A phenylalanine projects from a β-strand of ribosome-binding factor A from a Flavobacteriales bacterium, at a site where strands are flanked by helices. This protein is the target of a helical minibinder of 94 residues. All structures here are predicted, and every effect on binding is a computed judgment of the modelled interface, not a measurement.

Target sequence: MENRRQQKIAKVLKQDLAVLFQRESRTMFNGAFITVTSVRVTADLSYAKVHLSIMGKNDENILETVKTKSVEIRTIIAKQVRHQMRKVPNFQFYIDDSLDYYEQIDELLKK

Starting binder: HVTEADYEALFEVWEALVRFFQEPTPEAKRELERLADEGIRRFKGKMPKQAERLKGIRGLINQAEDPEARLEYAQLAILAGNRAKKDRREAARQ

Structure prediction before any mutation:
Amino acid sequence: MENRRQQKIAKVLKQDLAVLFQRESRTMFNGAFITVTSVRVTADLSYAKVHLSIMGKNDENILETVKTKSVEIRTIIAKQVRHQMRKVPNFQFYIDDSLDYYEQIDELLKK
Amino acid sequence: HVTEADYEALFEVWEALVRFFQEPTPEAKRELERLADEGIRRFKGKMPKQAERLKGIRGLINQAEDPEARLEYAQLAILAGNRAKKDRREAARQ
Repeated sequence: MENRRQQKIAKVLKQDLAVLFQRESRTMFNGAFITVTSVRVTADLSYAKVHLSIMGKNDENILETVKTKSVEIRTIIAKQVRHQMRKVPNFQFYIDDSLDYYEQIDELLKK
Repeated sequence: HVTEADYEALFEVWEALVRFFQEPTPEAKRELERLADEGIRRFKGKMPKQAERLKGIRGLINQAEDPEARLEYAQLAILAGNRAKKDRREAARQ
């Protein structure tokens, strides 16, 4: 069960990572469209487990690129959120293969 | 049955939606509306769930004034497009 601090950190990171992946699509990620489906922070706040959905050709290669750039990504995020948190967890990236968020697409499209 | 050309057309529409929500201009909006309307008609009988999703996201084009909303809508388009890519892979195995 995540505590309130883990949830707050996860929410900030999900938003800021989504912005980063959108902004750097062409420059760092070869034009791939990447979205963050979930972020979970470990209880000791050392790691953030980030699940991604990647649209584009060679999505397995794009995941490896994201993993290779993990330290660079963390550095960028740490600068952006410096006033919201003092220590940013290290990132672990995974592909989200679950079907659960596909049902959420249809719900989110309702007004 | 759905052809490779149908999937390629569908992916083109989803990519245009992502690009529009990421960087909206009046010209991009007009082109996207044209592509979406053509896609909805084309896919209605072949990929009805995809046509329904396109219709829903197309309705959000006029509501993309807020940058935070645009980020969310781009994310929805990515997820929907990736679902279509997964459906193509599943169909190819048969």

Initially, the binder's first helix lies against target Phe33 and Met55, its third reaches target Asp106 and Leu109, and its fourth crosses the strands. Residues belong to the binder unless assigned to the target.

The first step, alanine 77 to leucine, is strongly disfavored by the calculation. Ala77, in the fourth helix, only grazes target Met55, and with leucine the binder cannot be placed reliably. The larger side chain probably lacks room, and the starting sequence remains the working design.

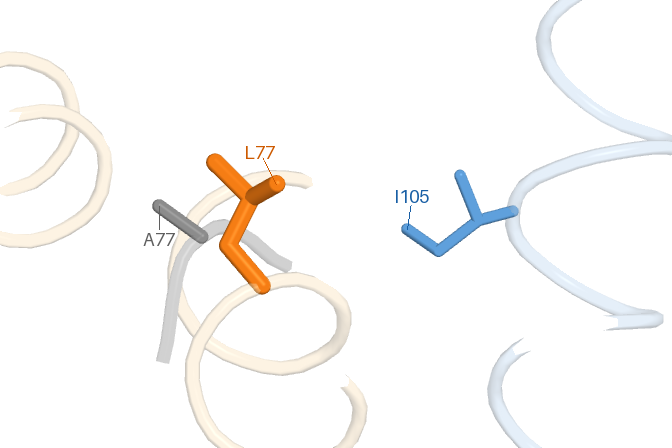
Alanine 77 to leucine near target Ile105, with the old side chain gray, the new one orange and the target blue. These views use one predicted model apiece and draw its polar contacts as dashes; the text counts only contacts that most of the models share.

Changing leucine 71 to glutamate, isoleucine 78 to alanine and asparagine 82 to glycine is predicted to weaken binding. Along the fourth helix, Leu71 normally meets target Ala18 and Gln22, Ile78 covers target Phe33 and Thr35, and Asn82 hydrogen-bonds to target Ser53 and the Ile54 backbone. No dependable complex emerges without them, though their contributions cannot be separated.

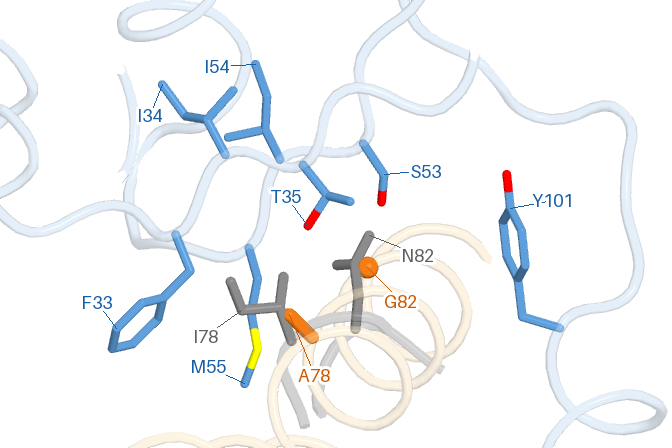
Isoleucine 78 to alanine and asparagine 82 to glycine, with target Phe33, Thr35 and Ser53.

With glutamine 22 to phenylalanine, the modelled interaction gets stronger. The first-helix glutamine contacts target Gln22; phenylalanine keeps that contact, adds a hydrogen bond through its backbone, and reaches target Ser25 and Phe33. Its ring plausibly buries more of this partly aromatic surface. Phe22 enters the working design.

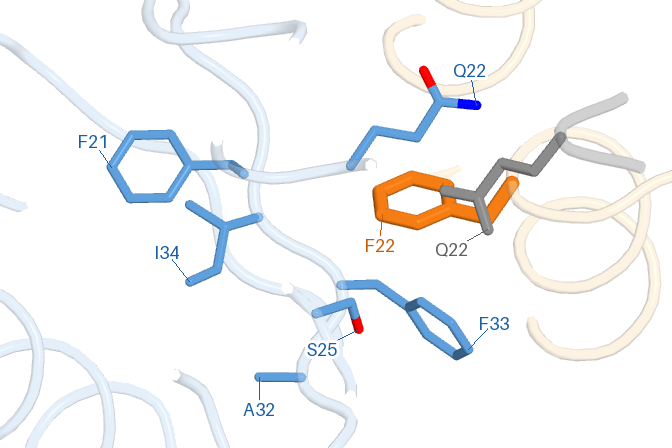
Glutamine 22 to phenylalanine, with target Gln22, Ser25 and Phe33.

Together, leucine 71 to threonine, glutamate 72 to alanine and isoleucine 78 to alanine are computed to be highly unfavorable. Glu72 only brushes target Leu108, whereas Leu71 rests on target Ala18, Val19 and Gln22, and Ile78 spans the strands. Shrinking these two hydrophobic residues may explain why the binder's placement becomes uncertain.

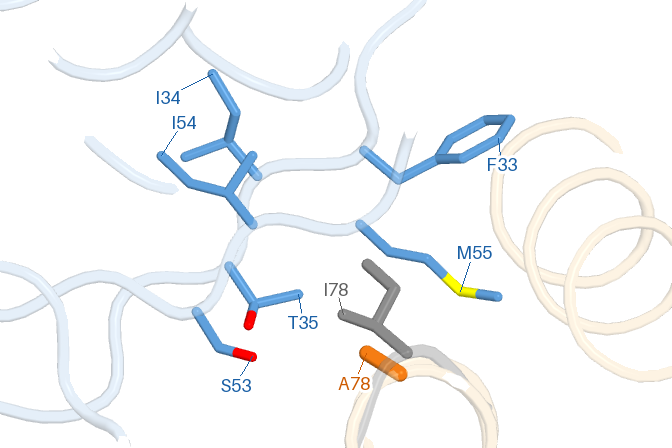
Isoleucine 78 to alanine, with target Phe33, Thr35 and Met55.

Isoleucine 78 to phenylalanine is predicted to weaken binding greatly. Isoleucine fits among target Phe33, Thr35, Ser53 and Met55, while phenylalanine yields no trustworthy arrangement. Both are hydrophobic, so size and shape are the likely obstacles.

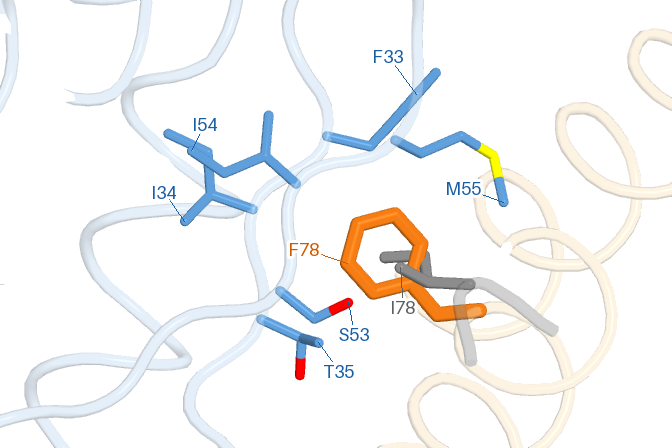
Isoleucine 78 to phenylalanine, with target Thr35, Ser53 and Met55.

The next step combines phenylalanine 22 to glutamine, lysine 49 to leucine and arginine 53 to leucine, and the calculation disfavors it. Position 22 loses target Ser25, and position 49 its marginal contact with target Tyr102. In the third helix, Leu53 touches target Ile105 but cannot reproduce arginine's hydrogen bond to target Tyr102 or salt bridge to Asp106.

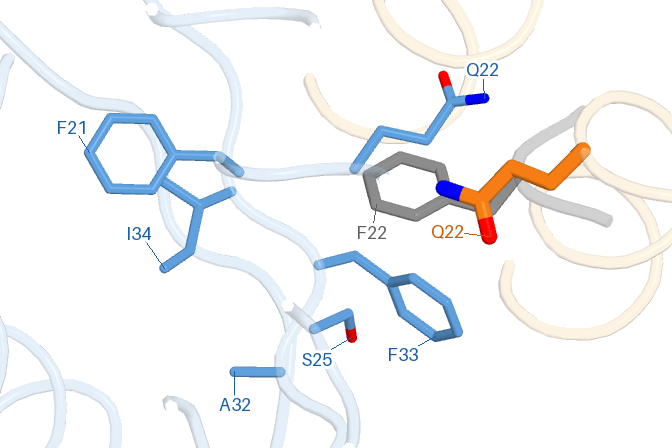
Phenylalanine 22 to glutamine, with target Gln22, Ser25 and Phe33.

Tryptophan 14 to alanine makes the modelled interaction much weaker. Trp14 hardly reaches target Met55, so direct contacts do not explain the loss of a well-defined complex. The large ring may instead support the binder's own helices.

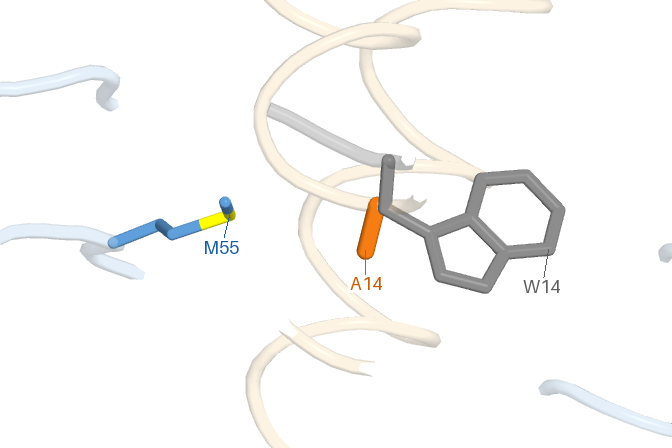
Tryptophan 14 to alanine, with target Met55.

Arginine 19 to isoleucine is computed to be unfavorable. Either first-helix side chain lies against target Phe33, but Phe22 now loses target Ser25, and Arg53 its hydrogen bond to target Tyr102. The cost may therefore be indirect.

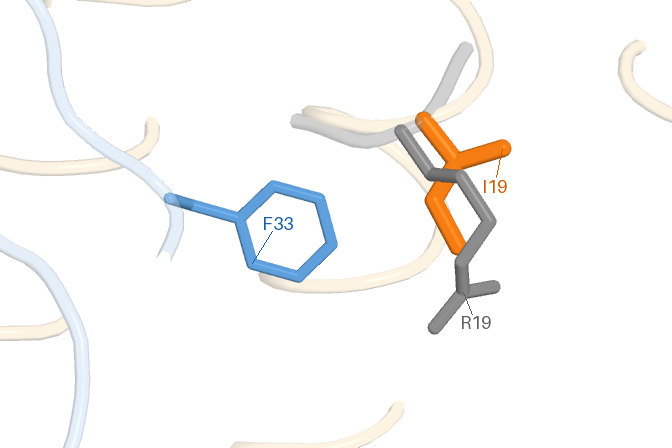
Arginine 19 to isoleucine beside target Phe33, with the old binder laid onto the new pose.

Combining phenylalanine 22 to glutamine, arginine 53 to glutamine and asparagine 82 to arginine weakens predicted binding. Gln53 hydrogen-bonds to target Asp106 in place of a salt bridge, and Arg82 exchanges hydrogen bonds with the strand for salt bridges to target Asp59 and Asp97. These pairings apparently fail to offset the losses, which include the ring at 22 and Leu71's contacts with target Ala18 and Gln22.

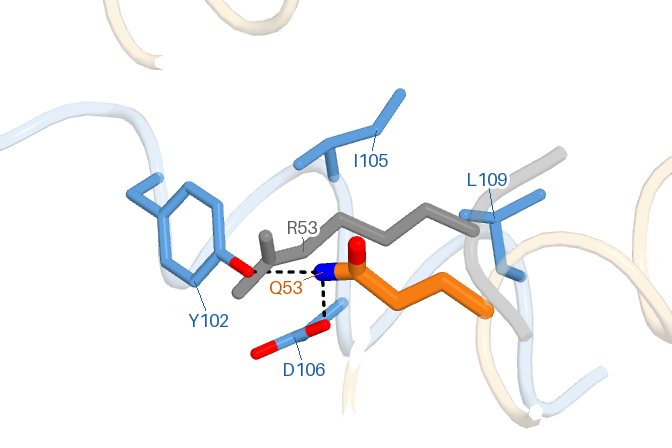
Arginine 53 to glutamine, with target Tyr102, Asp106 and Leu109.

Glycine 56 to alanine, glutamine 75 to methionine and isoleucine 78 to valine are jointly favored by the calculation. Ala56 brings a methyl group against target Leu109, and Met75 extends from target Thr35 to Thr37. Val78 gives up target Phe33 but gains Ile54. A closer nonpolar fit is plausible, although no single change can take the credit. All three are carried forward.

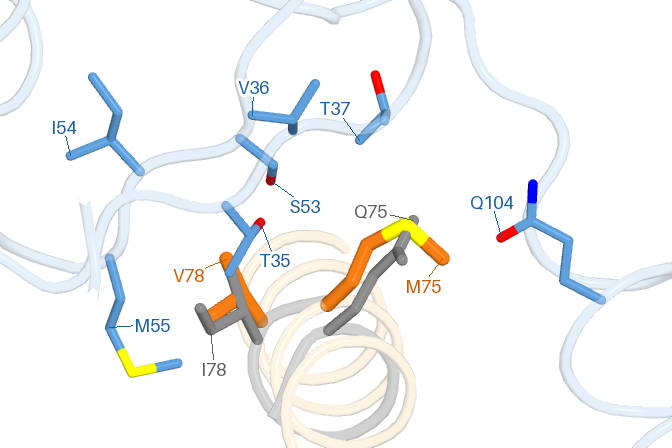
Isoleucine 78 to valine and glutamine 75 to methionine, with target Thr35, Thr37 and Ile54.

Changing leucine 32 to alanine, glutamate 33 to leucine and alanine 74 to methionine is predicted to strengthen binding. Where Ala74 only skims target Thr35, methionine settles against both Thr35 and Phe33, suggesting that it fills spare room. The other two positions, in the second helix, make no lasting target contact but could act through the fold. The working design takes all three.

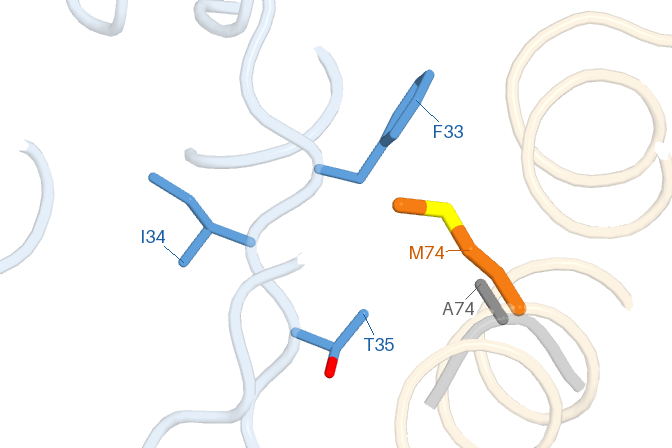
Alanine 74 to methionine, with target Phe33 and Thr35.

Leucine 71 to lysine is computed to be very unfavorable. Leucine's packing against target Ala18, Val19 and Gln22 gives way to glancing contacts, and Glu68 loses target Gln15. This largely nonpolar patch seems poorly suited to a charged side chain.

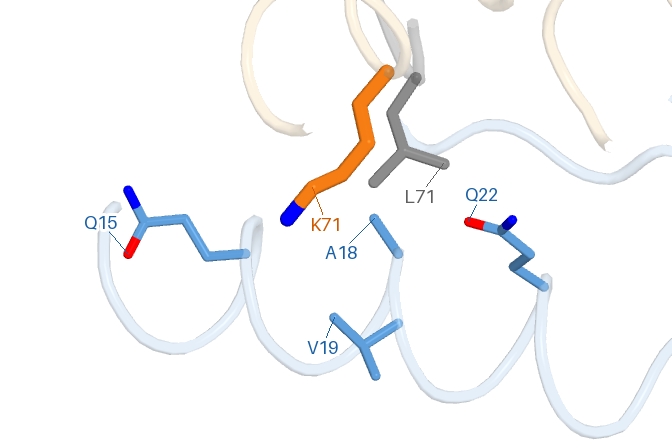
Leucine 71 to lysine, with target Ala18, Val19 and Gln22.

When phenylalanine 22 to glutamine is made alone, the modelled interaction gets weaker. Glutamine adds hydrogen bonds to target Ser25 and the Gln22 backbone, but loses the ring's packing against target Ser25 and Arg26. Since polar groups must shed water to pair up, those bonds may be worth less than the covered surface.

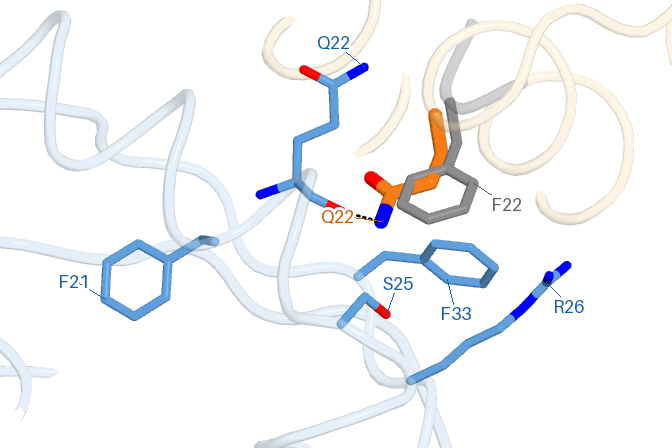
Phenylalanine 22 to glutamine, with target Ser25, Arg26 and Phe33.

Tryptophan 14 to valine, valine 78 to tryptophan and alanine 80 to tyrosine are, as a set, heavily disfavored by the calculation. No reliable complex results. Trp14 and Ala80 have little target contact to lose, whereas Val78 sits closely against the strands. Crowding there would agree with the phenylalanine result, though either accompanying change could disturb the fold.

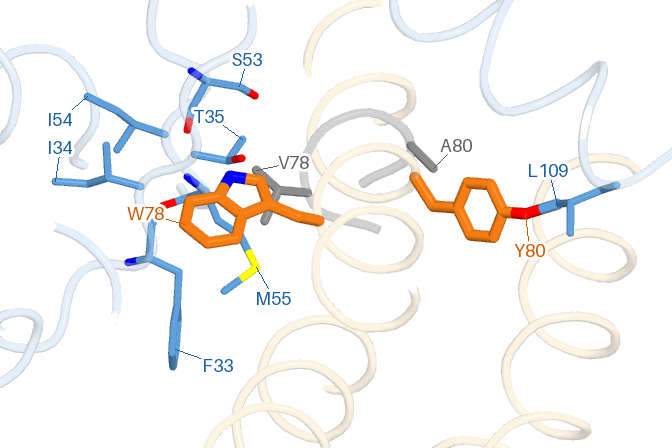
Valine 78 to tryptophan and alanine 80 to tyrosine, with target Thr35, Met55 and Leu109.

With glutamate 23 to glutamine, leucine 76 to serine and leucine 79 to serine, predicted binding weakens sharply. Loop position 23 loses its salt bridge to target Arg26. The leucines' contacts with target Leu108, Thr37 and Ser53 disappear as the binder shifts, leaving the serines against target Tyr101, Tyr102 and Ile105. Lost charge and lost hydrophobic surface may both contribute.

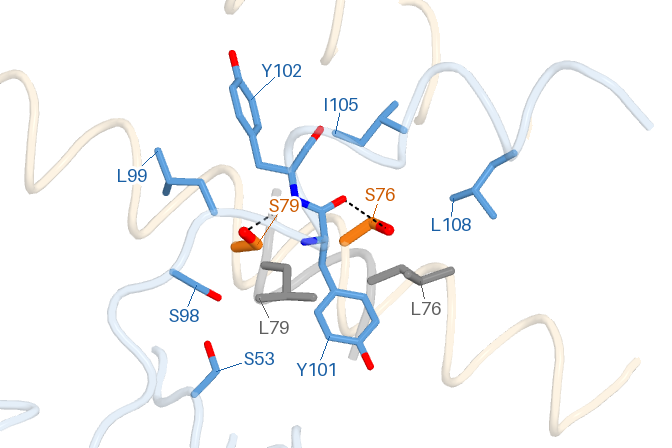
Leucines 76 and 79 to serine, with target Tyr101, Tyr102 and Ile105.

Methionine 75 to serine is disfavored by the calculation. Serine still touches target Thr35 but falls short of Thr37, which suggests that methionine's long, nonpolar reach is useful here.

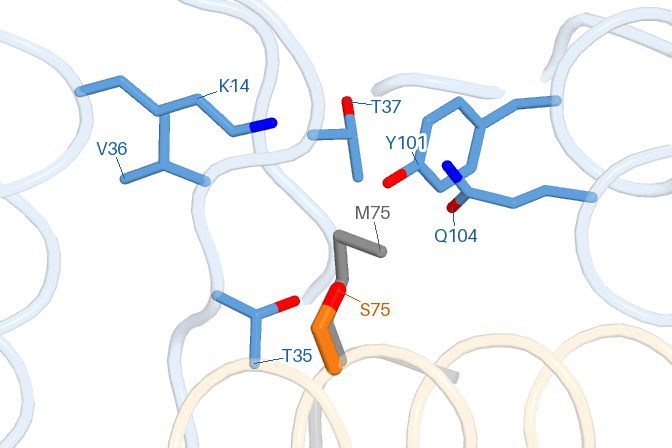
Methionine 75 to serine, with target Thr35 and Thr37.

A step joining glutamate 15 to aspartate, leucine 71 to isoleucine and leucine 76 to phenylalanine is computed to be unfavorable. Asp15 meets target Met55 more closely, but Ile71 loses target Gln22, and Phe76 trades target Leu108 for Ile105 and Leu109. Met74 also leaves target Phe33. Preserving charge and hydrophobicity apparently does not guarantee the same fit.

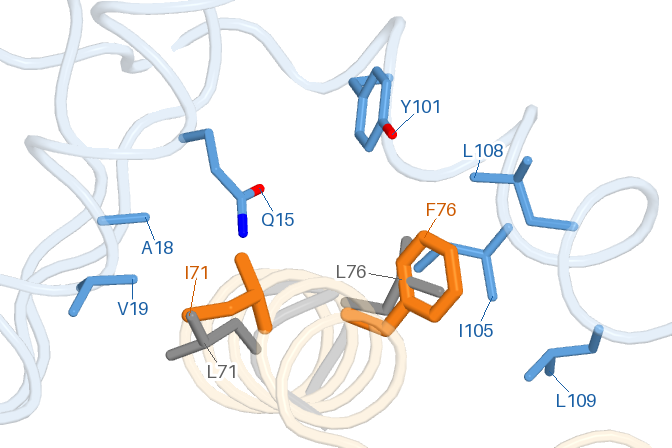
Leucine 71 to isoleucine and leucine 76 to phenylalanine, with target Ala18, Val19, Ile105 and Leu108.

After isoleucine 57 to valine, valine 78 to tyrosine and leucine 79 to lysine, the modelled interaction is far weaker. Ile57 lies at the fringe of target Leu108, while Val78 and Leu79 sit on the strands around target Ser53. A bulky ring and a charge may be hard to accommodate there, but the new complex is too uncertain to tell.

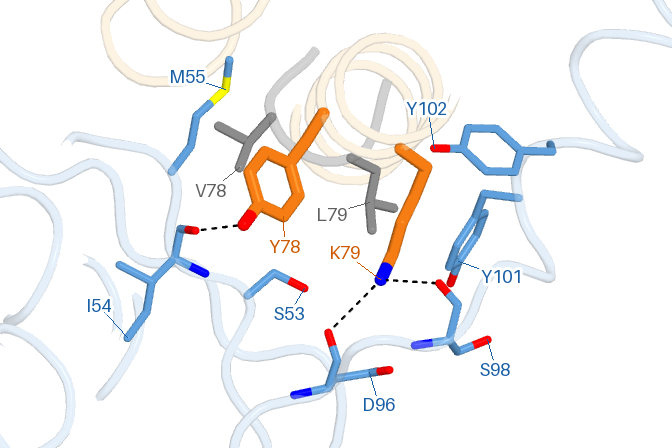
Valine 78 to tyrosine and leucine 79 to lysine, with target Ser53, Met55 and Tyr101.

Glutamate 15 to histidine leaves predicted binding about the same. A faint contact with target Met55 becomes a fuller one with target Phe33, while gains and losses elsewhere seem to balance. The working design keeps Glu15.

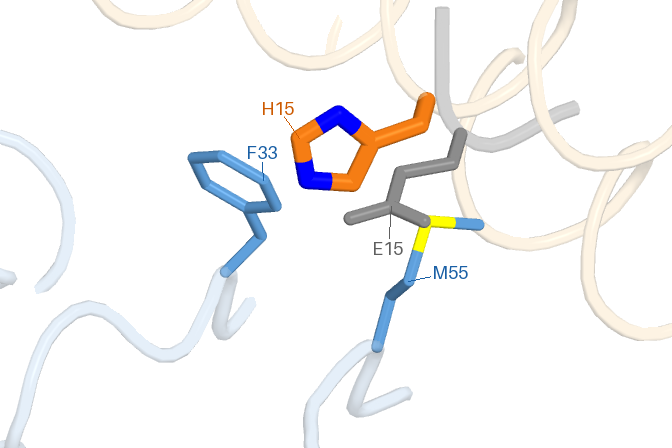
Glutamate 15 to histidine, with target Phe33 and Met55.

The best design overall carries Phe22, Ala32, Leu33, Ala56, Met74, Met75 and Val78. The calculation strongly favors it over the start, and its interface is predicted with confidence.

Final binder: HVTEADYEALFEVWEALVRFFFEPTPEAKREALRLADEGIRRFKGKMPKQAERLKAIRGLINQAEDPEARLEYMMLAVLAGNRAKKDRREAARQ

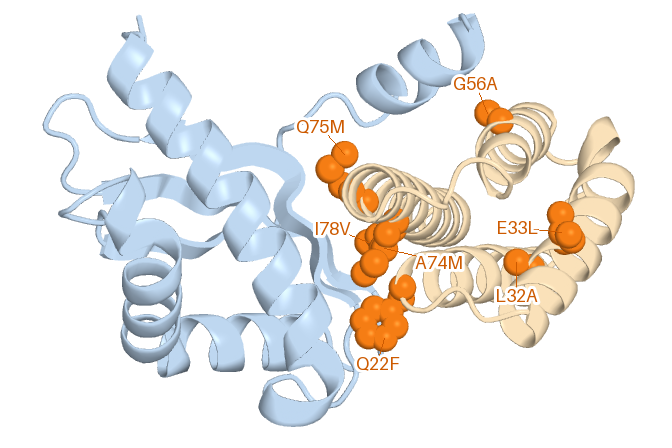
The final complex, with the target pale blue, the binder pale orange and side chains that differ from the start as orange spheres.

Against this target, the predictions favor a closely fitted, mostly nonpolar fourth helix: leucine at 71 against target Ala18 and Val19, long, flexible methionines at 74 and 75 along target Phe33, Thr35 and Thr37, and a compact branched residue at 78. They also favor phenylalanine at 22 beside target Phe33. Leu76, Leu79, the hydrogen-bonding Asn82 and the Glu23 salt bridge to target Arg26 round out the interface, although these are tested only in combination. The calculations argue against aromatic bulk at 78, enlarging Ala77, charge at 71, a short polar residue at 75, and removing Trp14, however little of the target it touches.